# Mutating a minibinder against a DUF1311 protein

The target was a DUF1311 domain-containing protein from Candidatus Melainabacteria bacterium.

Target sequence: MSDRSCSPAQIDAIATQLNAGNRDASNRLINECTLNLPGATQYFNDFRQNGEAILNGDPAATQRSEGIFRELANQERQLWSSMRDAANNRNPNGLCKMEIVEDAQAGPRINLTGDKCN

Starting binder: MDLLEMQEEFSKMSMRELIIFLKENMPEYAKFSDEQLEKRFKEIGIKKEELRAVLLFIYAEKEAKKN

Folding the sequences together gives this model.
Amino acid sequence: MSDRSCSPAQIDAIATQLNAGNRDASNRLINECTLNLPGATQYFNDFRQNGEAILNGDPAATQRSEGIFRELANQERQLWSSMRDAANNRNPNGLCKMEIVEDAQAGPRINLTGDKCN
Amino acid sequence: MDLLEMQEEFSKMSMRELIIFLKENMPEYAKFSDEQLEKRFKEIGIKKEELRAVLLFIYAEKEAKKN
Repeated sequence: MSDRSCSPAQIDAIATQLNAGNRDASNRLINECTLNLPGATQYFNDFRQNGEAILNGDPAATQRSEGIFRELANQERQLWSSMRDAANNRNPNGLCKMEIVEDAQAGPRINLTGDKCN
Repeated sequence: MDLLEMQEEFSKMSMRELIIFLKENMPEYAKFSDEQLEKRFKEIGIKKEELRAVLLFIYAEKEAKKN
């Protein structure tokens, strides 16, 4: 397993497969890109180790956990935004659009719209 | 289930359901009660969006290991 960051070329490859409807290929590429986001392994290791301190109300562990959750959410948003931008640039006149839909409770989710996306 | 479908499924889940998924997929947290985790995460201001993001990374790691 590579520890590489998601590159613009990887983002473009994901967008290409999504636009073509190749769900298995896009899913593999997305999963590999998600694992290679900077700092993800460190964030998971910190989170795994902090459970007891979080439940006991330790202020430092509480602040670290809030930071971990926020940073991973930011990285997820950035990944979706990058894929959305790449997909739209590759197919600016295409019938398949990638949209980020915000929900007050659930946060962002990705919708694919257009006959060729589904 | 691909990652886009999984993120949509997580968006339908309650905080309690997300915590149950977390414990099933992160053994270090399995020893804590669902109620304790939910209460503490809410007290420190962790939102469903943020927990969902953590779960998406966990899910992606598991899917990569299958291949």

All structures and outcomes here were computed rather than measured, and real binding may differ.

## Tyr29 to His and Arg40 to Val

The binder's Tyr29 lay against the target's Phe47, Arg48 and Gly51, while Arg40 touched Ile54 and Leu55. Both hydrogen-bonded to the target's backbone. The mutant came out behind its parent, the starting design, in the prediction. His29 kept only Phe47, and Val40 packed on Phe47, Ile54 and Leu55. Neither shorter side chain retained backbone hydrogen bonding, a plausible cost, though their effects could not be separated.

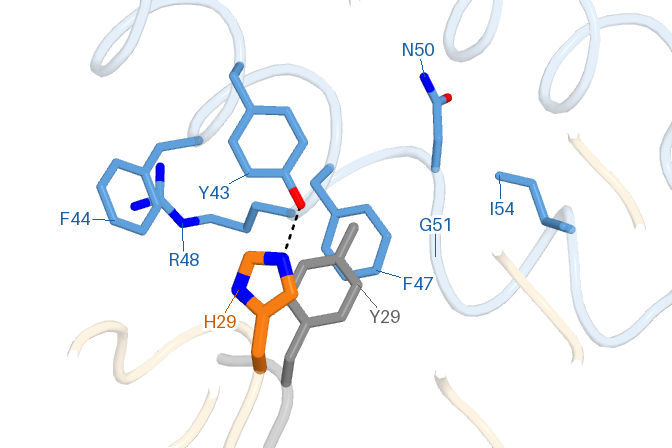
Tyr29 to His near the target's Phe47, Arg48 and Gly51, with the old side chain gray, the new one orange and target residues blue. These views use one predicted model apiece and draw its polar contacts as dashes; some don't hold up in repeat predictions, and the text doesn't count them.

## Leu4 to Met

Leu4, in the binder's first helix, rested on the target's Trp80 and Ile110. The prediction put the mutant level with the parent, which was retained. Methionine kept Ile110 and traded Trp80 for Asn27, suggesting room for either flexible hydrophobic side chain.

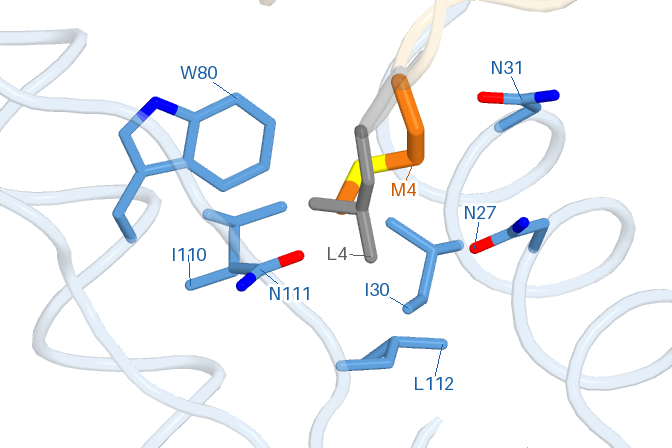
Leu4 to Met among the target's Asn27, Trp80 and Ile110.

## Ala60 to Gly

In the binder's fourth helix, Ala60 sat against the target's Thr34. Removing its methyl group made no real difference in the prediction, and the mutation was dropped. Glycine only grazed Arg4 and Thr34, so that small contact probably contributed little.

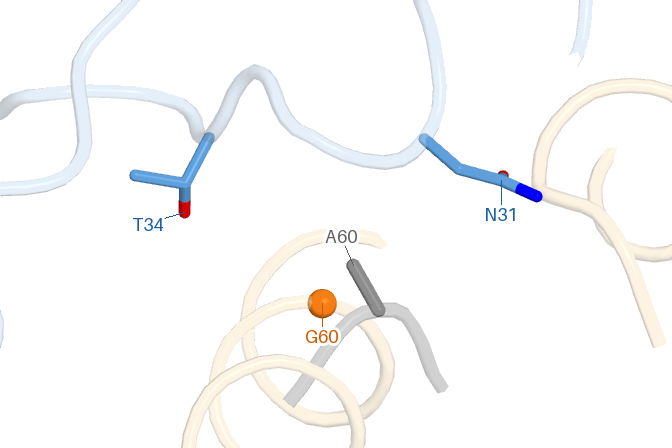
Ala60 to Gly beside the target's Asn31 and Thr34.

## Glu5 to Gln and Ala64 to Leu

Both binder residues were peripheral: Glu5 brushed the target's Arg23, and Ala64 scarcely reached Asn31 and Leu35. This mutant came out ahead in the prediction and became the parent. Gln5 stayed marginal, whereas Leu64 packed against Asn31, Glu32 and Leu35. Covering more of that target helix may have helped, but neither mutation was tested alone.

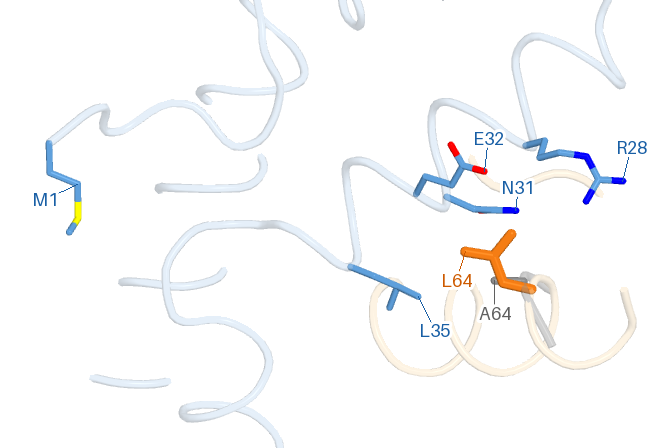
Ala64 to Leu facing the target's Asn31, Glu32 and Leu35.

## Ile46 to Tyr

From the loop before the binder's fourth helix, Ile46 touched the target's Glu66 and Phe69. Tyrosine moved the design ahead in the prediction and was carried forward. It preserved that packing and also reached Ser65, forming a hydrogen bond. A ring tipped with a hydroxyl seemed to suit this partly aromatic, partly polar patch.

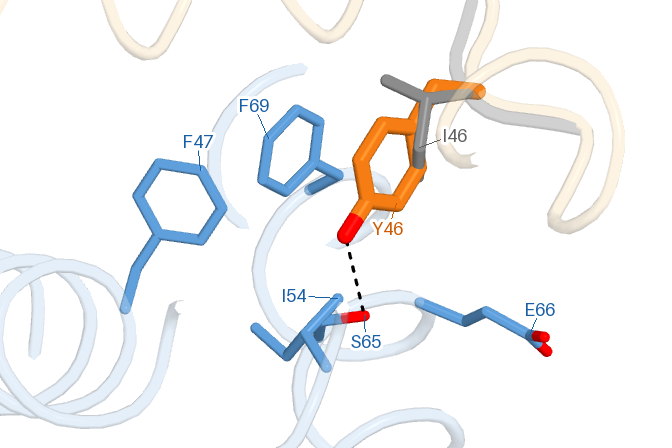
Ile46 to Tyr near the target's Ser65, Glu66 and Phe69.

## Glu50 to Phe

The binder's Glu50, early in the fourth helix, lay against the target's Phe69 and Arg70. In the prediction, the mutant fell behind. Phe50 packed on Glu66 and Phe69 but left Arg70, while the binder's Tyr46 lost Ser65 and Phe69. The added ring may have displaced its neighbor.

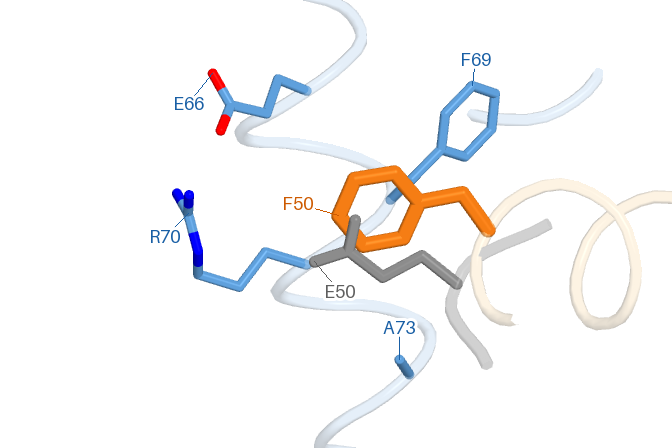
Glu50 to Phe beside the target's Glu66, Phe69 and Arg70.

## Leu51 to Asp

The binder's Leu51 also leaned on the target's Phe69. With aspartate, the design came out far behind in the prediction. No reliable binding arrangement emerged. Putting a charge in a hydrophobic position probably disturbed the interface, the binder's own fold, or both.

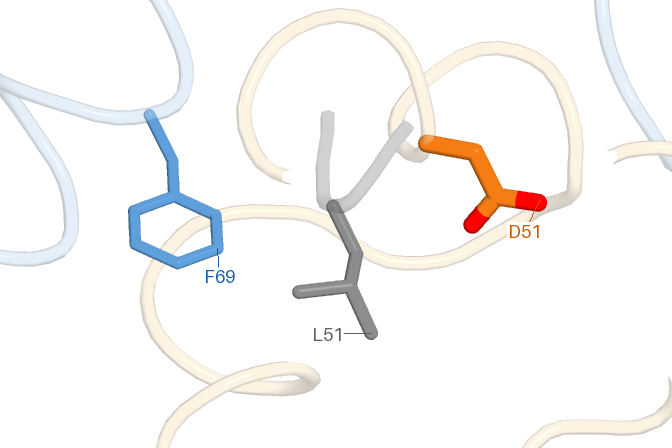
Leu51 to Asp, overlaid on the parent's pose, near the target's Phe69.

## Gln7 to Tyr and Arg40 to Ser

The binder's Gln7 packed on the target's Arg109 and Ile110, hydrogen-bonding to the latter's backbone. Arg40 touched Leu55 and bonded to Thr62 and the Ile54 backbone. The mutant roughly tied in the prediction and was set aside. Tyr7 covered Trp80, Pro108 and Ile110, while Ser40 hardly reached the target. New packing may have offset the lost hydrogen bonds, or neither mattered much.

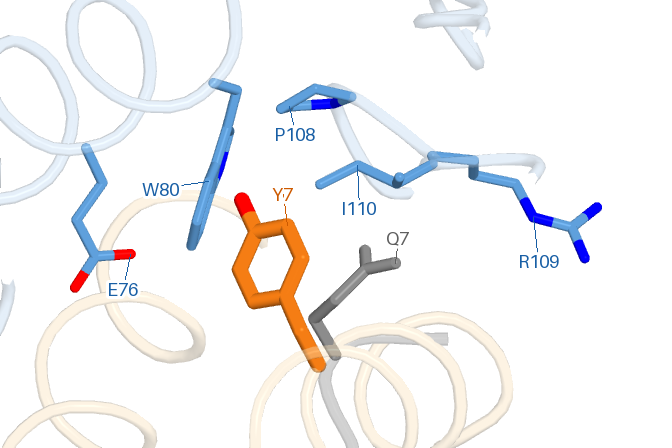
Gln7 to Tyr among the target's Trp80, Pro108 and Ile110.

## Glu50 to Asp

This mutation shortened the binder's Glu50, which spanned the target's Phe69 and Arg70, without altering its charge. The prediction placed the mutant behind the parent. Asp50 touched only Phe69, and the binder's Leu51 lost contact with that ring. Both replacements at position 50 gave up Arg70, suggesting that glutamate's reach and shape mattered, beyond its charge.

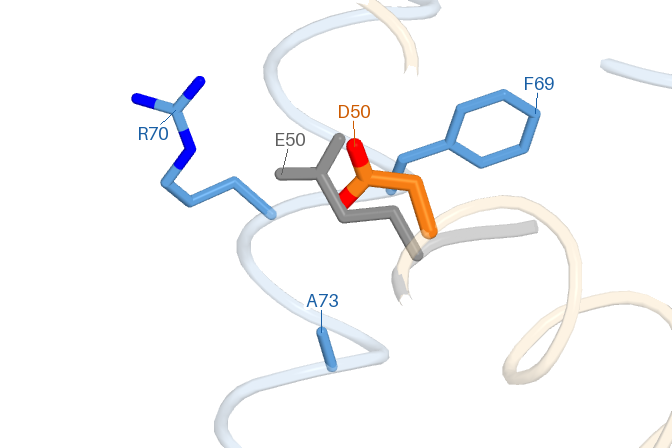
Glu50 to Asp near the target's Phe69 and Arg70.

## Ile44 to Lys and Tyr46 to Thr

Ile44, in the binder's third helix, rested on the target's Thr62 and Glu66, and Tyr46 covered Ser65, Glu66 and Phe69. Together the mutations left the design far behind in the prediction. Neither new residue held a stable contact with the target. Stripping hydrophobic bulk from neighboring positions probably undid this patch, though either mutation could have dominated.

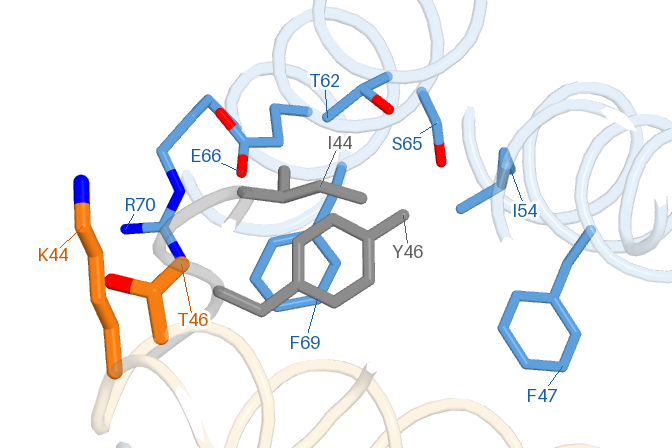
Ile44 to Lys and Tyr46 to Thr facing the target's Thr62, Ser65, Glu66 and Phe69.

## Ile44 to Arg and Ala60 to Leu

In the parent, the binder's Ile44 met the target's Thr62 and Glu66, and Ala60 nestled against Asn31, Thr34 and Leu35. The mutant trailed by a wide margin in the prediction. Arg44 kept Thr62 and even formed a salt bridge with Glu66, while Leu60 kept Thr34 and Leu35. These contacts did not explain the drop. Positive charge at 44 or crowding at 60 might have been responsible.

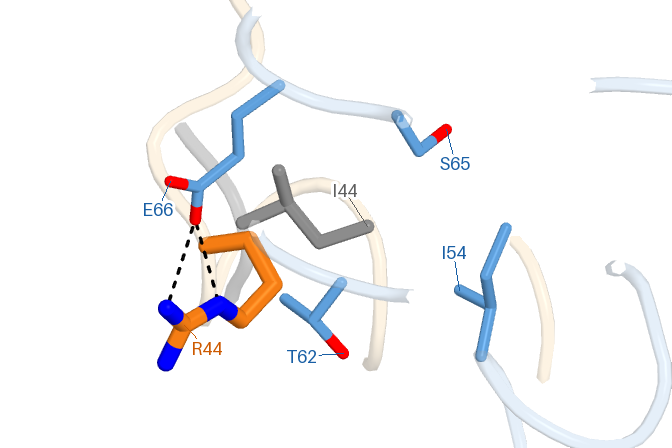
Ile44 to Arg near the target's Thr62 and Glu66.

## Leu3 to Tyr

The binder's Leu3 touched the target's Ile30, and its backbone hydrogen-bonded to Asn27. The mutant came out ahead in the prediction and took over as parent. Tyr3 kept those interactions, extended to Thr34 and Trp80, and hydrogen-bonded to Trp80. The larger ring probably filled space that leucine had left open while supplying a polar partner.

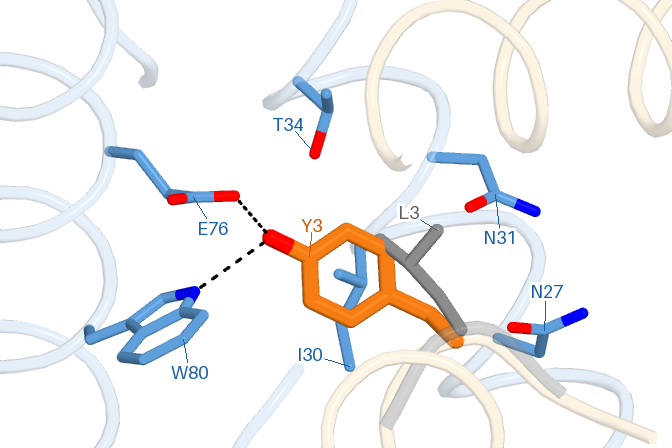
Leu3 to Tyr among the target's Asn27, Ile30, Thr34 and Trp80.

## Glu61 to Val

In this parent, the binder's Glu61 only skimmed the target's Leu35 and Phe44. The prediction was essentially unchanged by valine, so glutamate stayed. Val61 packed on Leu35, but the binder's Val54 lost Phe44 and its Leu64 lost Arg28, perhaps cancelling any gain.

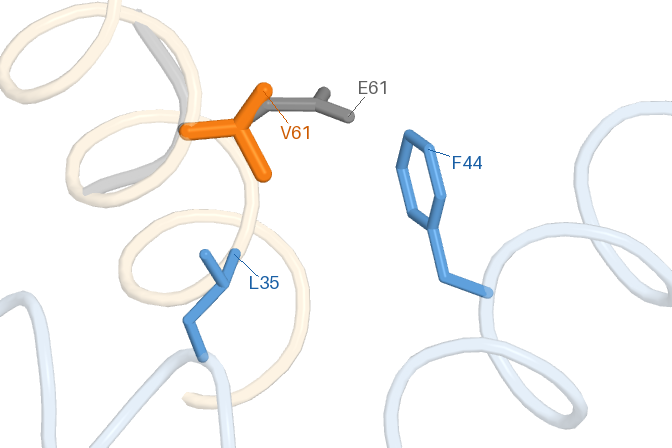
Glu61 to Val beside the target's Leu35 and Phe44.

## Tyr29 to Glu and Glu49 to Phe

The binder's Tyr29 covered the target's Phe47, Arg48 and Gly51 and bonded to the Phe47 backbone. Glu49 lay on Gly107 and Pro108. This pair came out behind in the prediction. Phe49 added Ala73 and Ala106, while Glu29 bonded to Tyr43 but packed only on Phe47. Both mutants lacking Tyr29 had now trailed, hinting that its broad ring mattered, though each carried a second mutation.

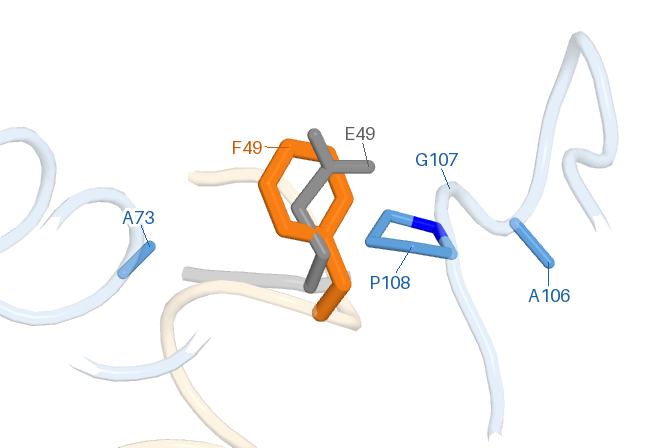
Glu49 to Phe near the target's Ala73, Ala106, Gly107 and Pro108.

## Leu51 to Arg

Here a long, positive side chain replaced the binder's Leu51, which packed on the target's Phe69. The prediction put the mutant far behind, and gave no trustworthy placement on the target. Since charges of both signs had this effect, the position probably needed hydrophobic character.

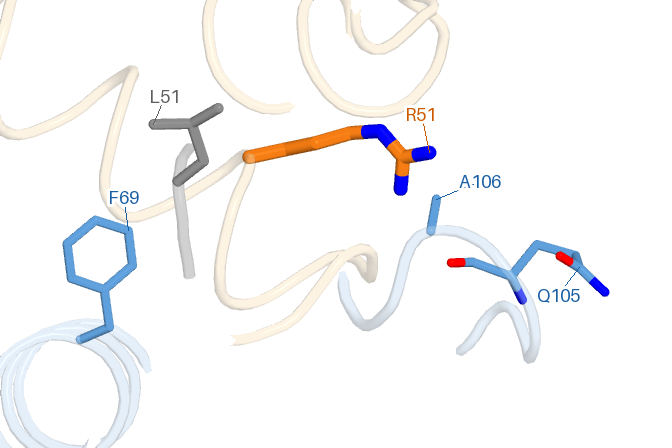
Leu51 to Arg, overlaid on the parent's pose, near the target's Phe69, Gln105 and Ala106.

## Ile44 to Tyr

The binder's Ile44 still contacted the target's Thr62 and Glu66. Mutant and parent finished about even in the prediction, and isoleucine remained. Tyr44 kept only Thr62, and the binder's Tyr46 lost its bond to Ser65. The site apparently tolerated an uncharged ring, and that neighboring hydrogen bond seemed dispensable.

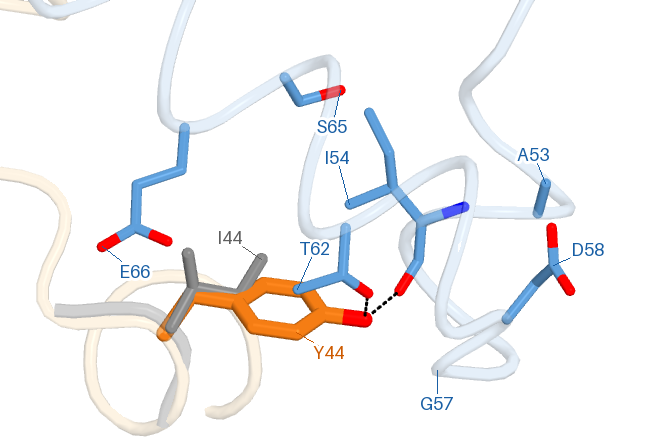
Ile44 to Tyr near the target's Thr62, Ser65 and Glu66.

## Glu63 to Lys

Late in the binder's fourth helix, Glu63 made only glancing contact with the target's Asn27 and Asn31. Reversing its charge sent the design far behind in the prediction. Lys63 still brushed Asn31, and the binder's Leu64 lost Arg28. Such small contact changes did not account for so large a drop.

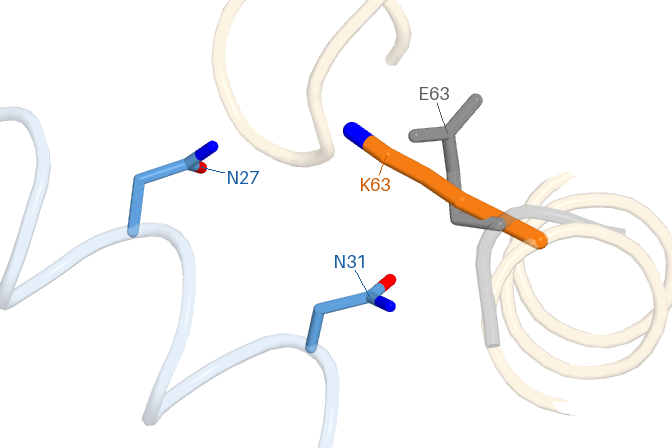
Glu63 to Lys beside the target's Asn27 and Asn31.

## Tyr46 to Ile and Leu64 to Ala

These mutations restored starting residues in the binder. Tyr46 had been touching the target's Ser65 and Phe69, and Leu64 its Arg28, Asn31, Glu32 and Leu35. The mutant held about level in the prediction, and the parent was kept. Ile46 retained only Phe69, and Ala64 hardly reached Leu35. The earlier gains may therefore have depended on context, perhaps mattering less once Tyr3 was present.

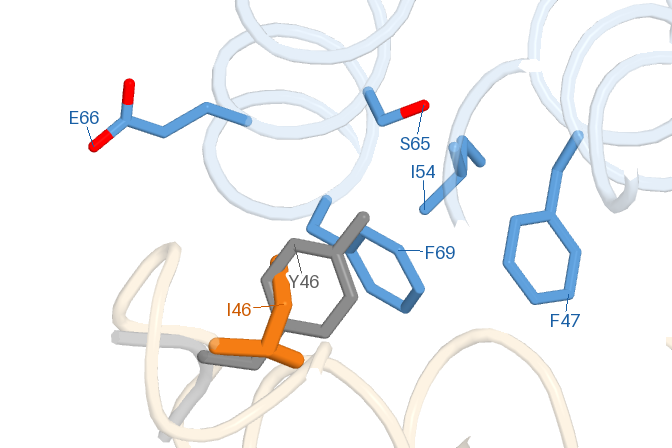
Tyr46 to Ile near the target's Ser65 and Phe69.

## The final design and what the target wants

The best design carried Leu3 to Tyr, Glu5 to Gln, Ile46 to Tyr and Ala64 to Leu. It came out far ahead of the start in the prediction, with a confidently modelled interface.

Final binder: MDYLQMQEEFSKMSMRELIIFLKENMPEYAKFSDEQLEKRFKEIGYKKEELRAVLLFIYAEKELKKN

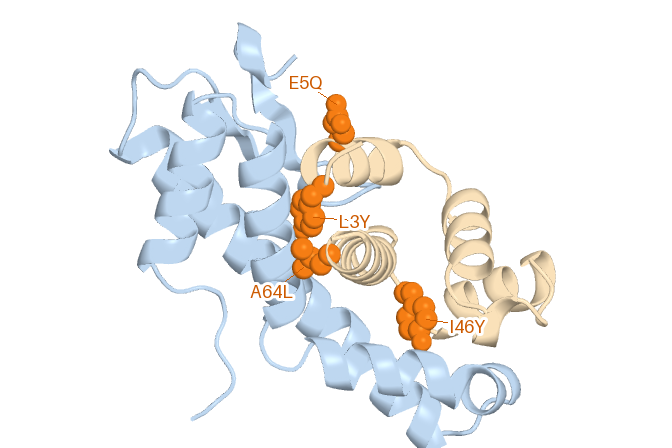
The whole final complex, with the target pale blue, the binder pale orange and the side chains that differ from the start as orange spheres.

The predictions favored hydrophobic coverage of the target's aromatic residues, edged with polar contacts. Around its Phe69, that meant leucine at binder position 51, full-length glutamate at 50 and a bulky, uncharged residue at 44. Near its Trp80 and Ile110, they favored tyrosine at 3 and accepted leucine or methionine at 4. Tyrosine at 29 appeared to suit the target's Phe47. The binder's Val54, Phe57 and Ile58 covered the target's Phe44 but were never varied. Tyr46 and Leu64 extended the interface, yet could be reverted together at little predicted cost.

The predictions weighed most clearly against charge at binder position 51 and lysine at 63, and less heavily against phenylalanine or aspartate at 50. They also discouraged positive charge at 44 and replacing Tyr29, although that evidence came only from double mutants.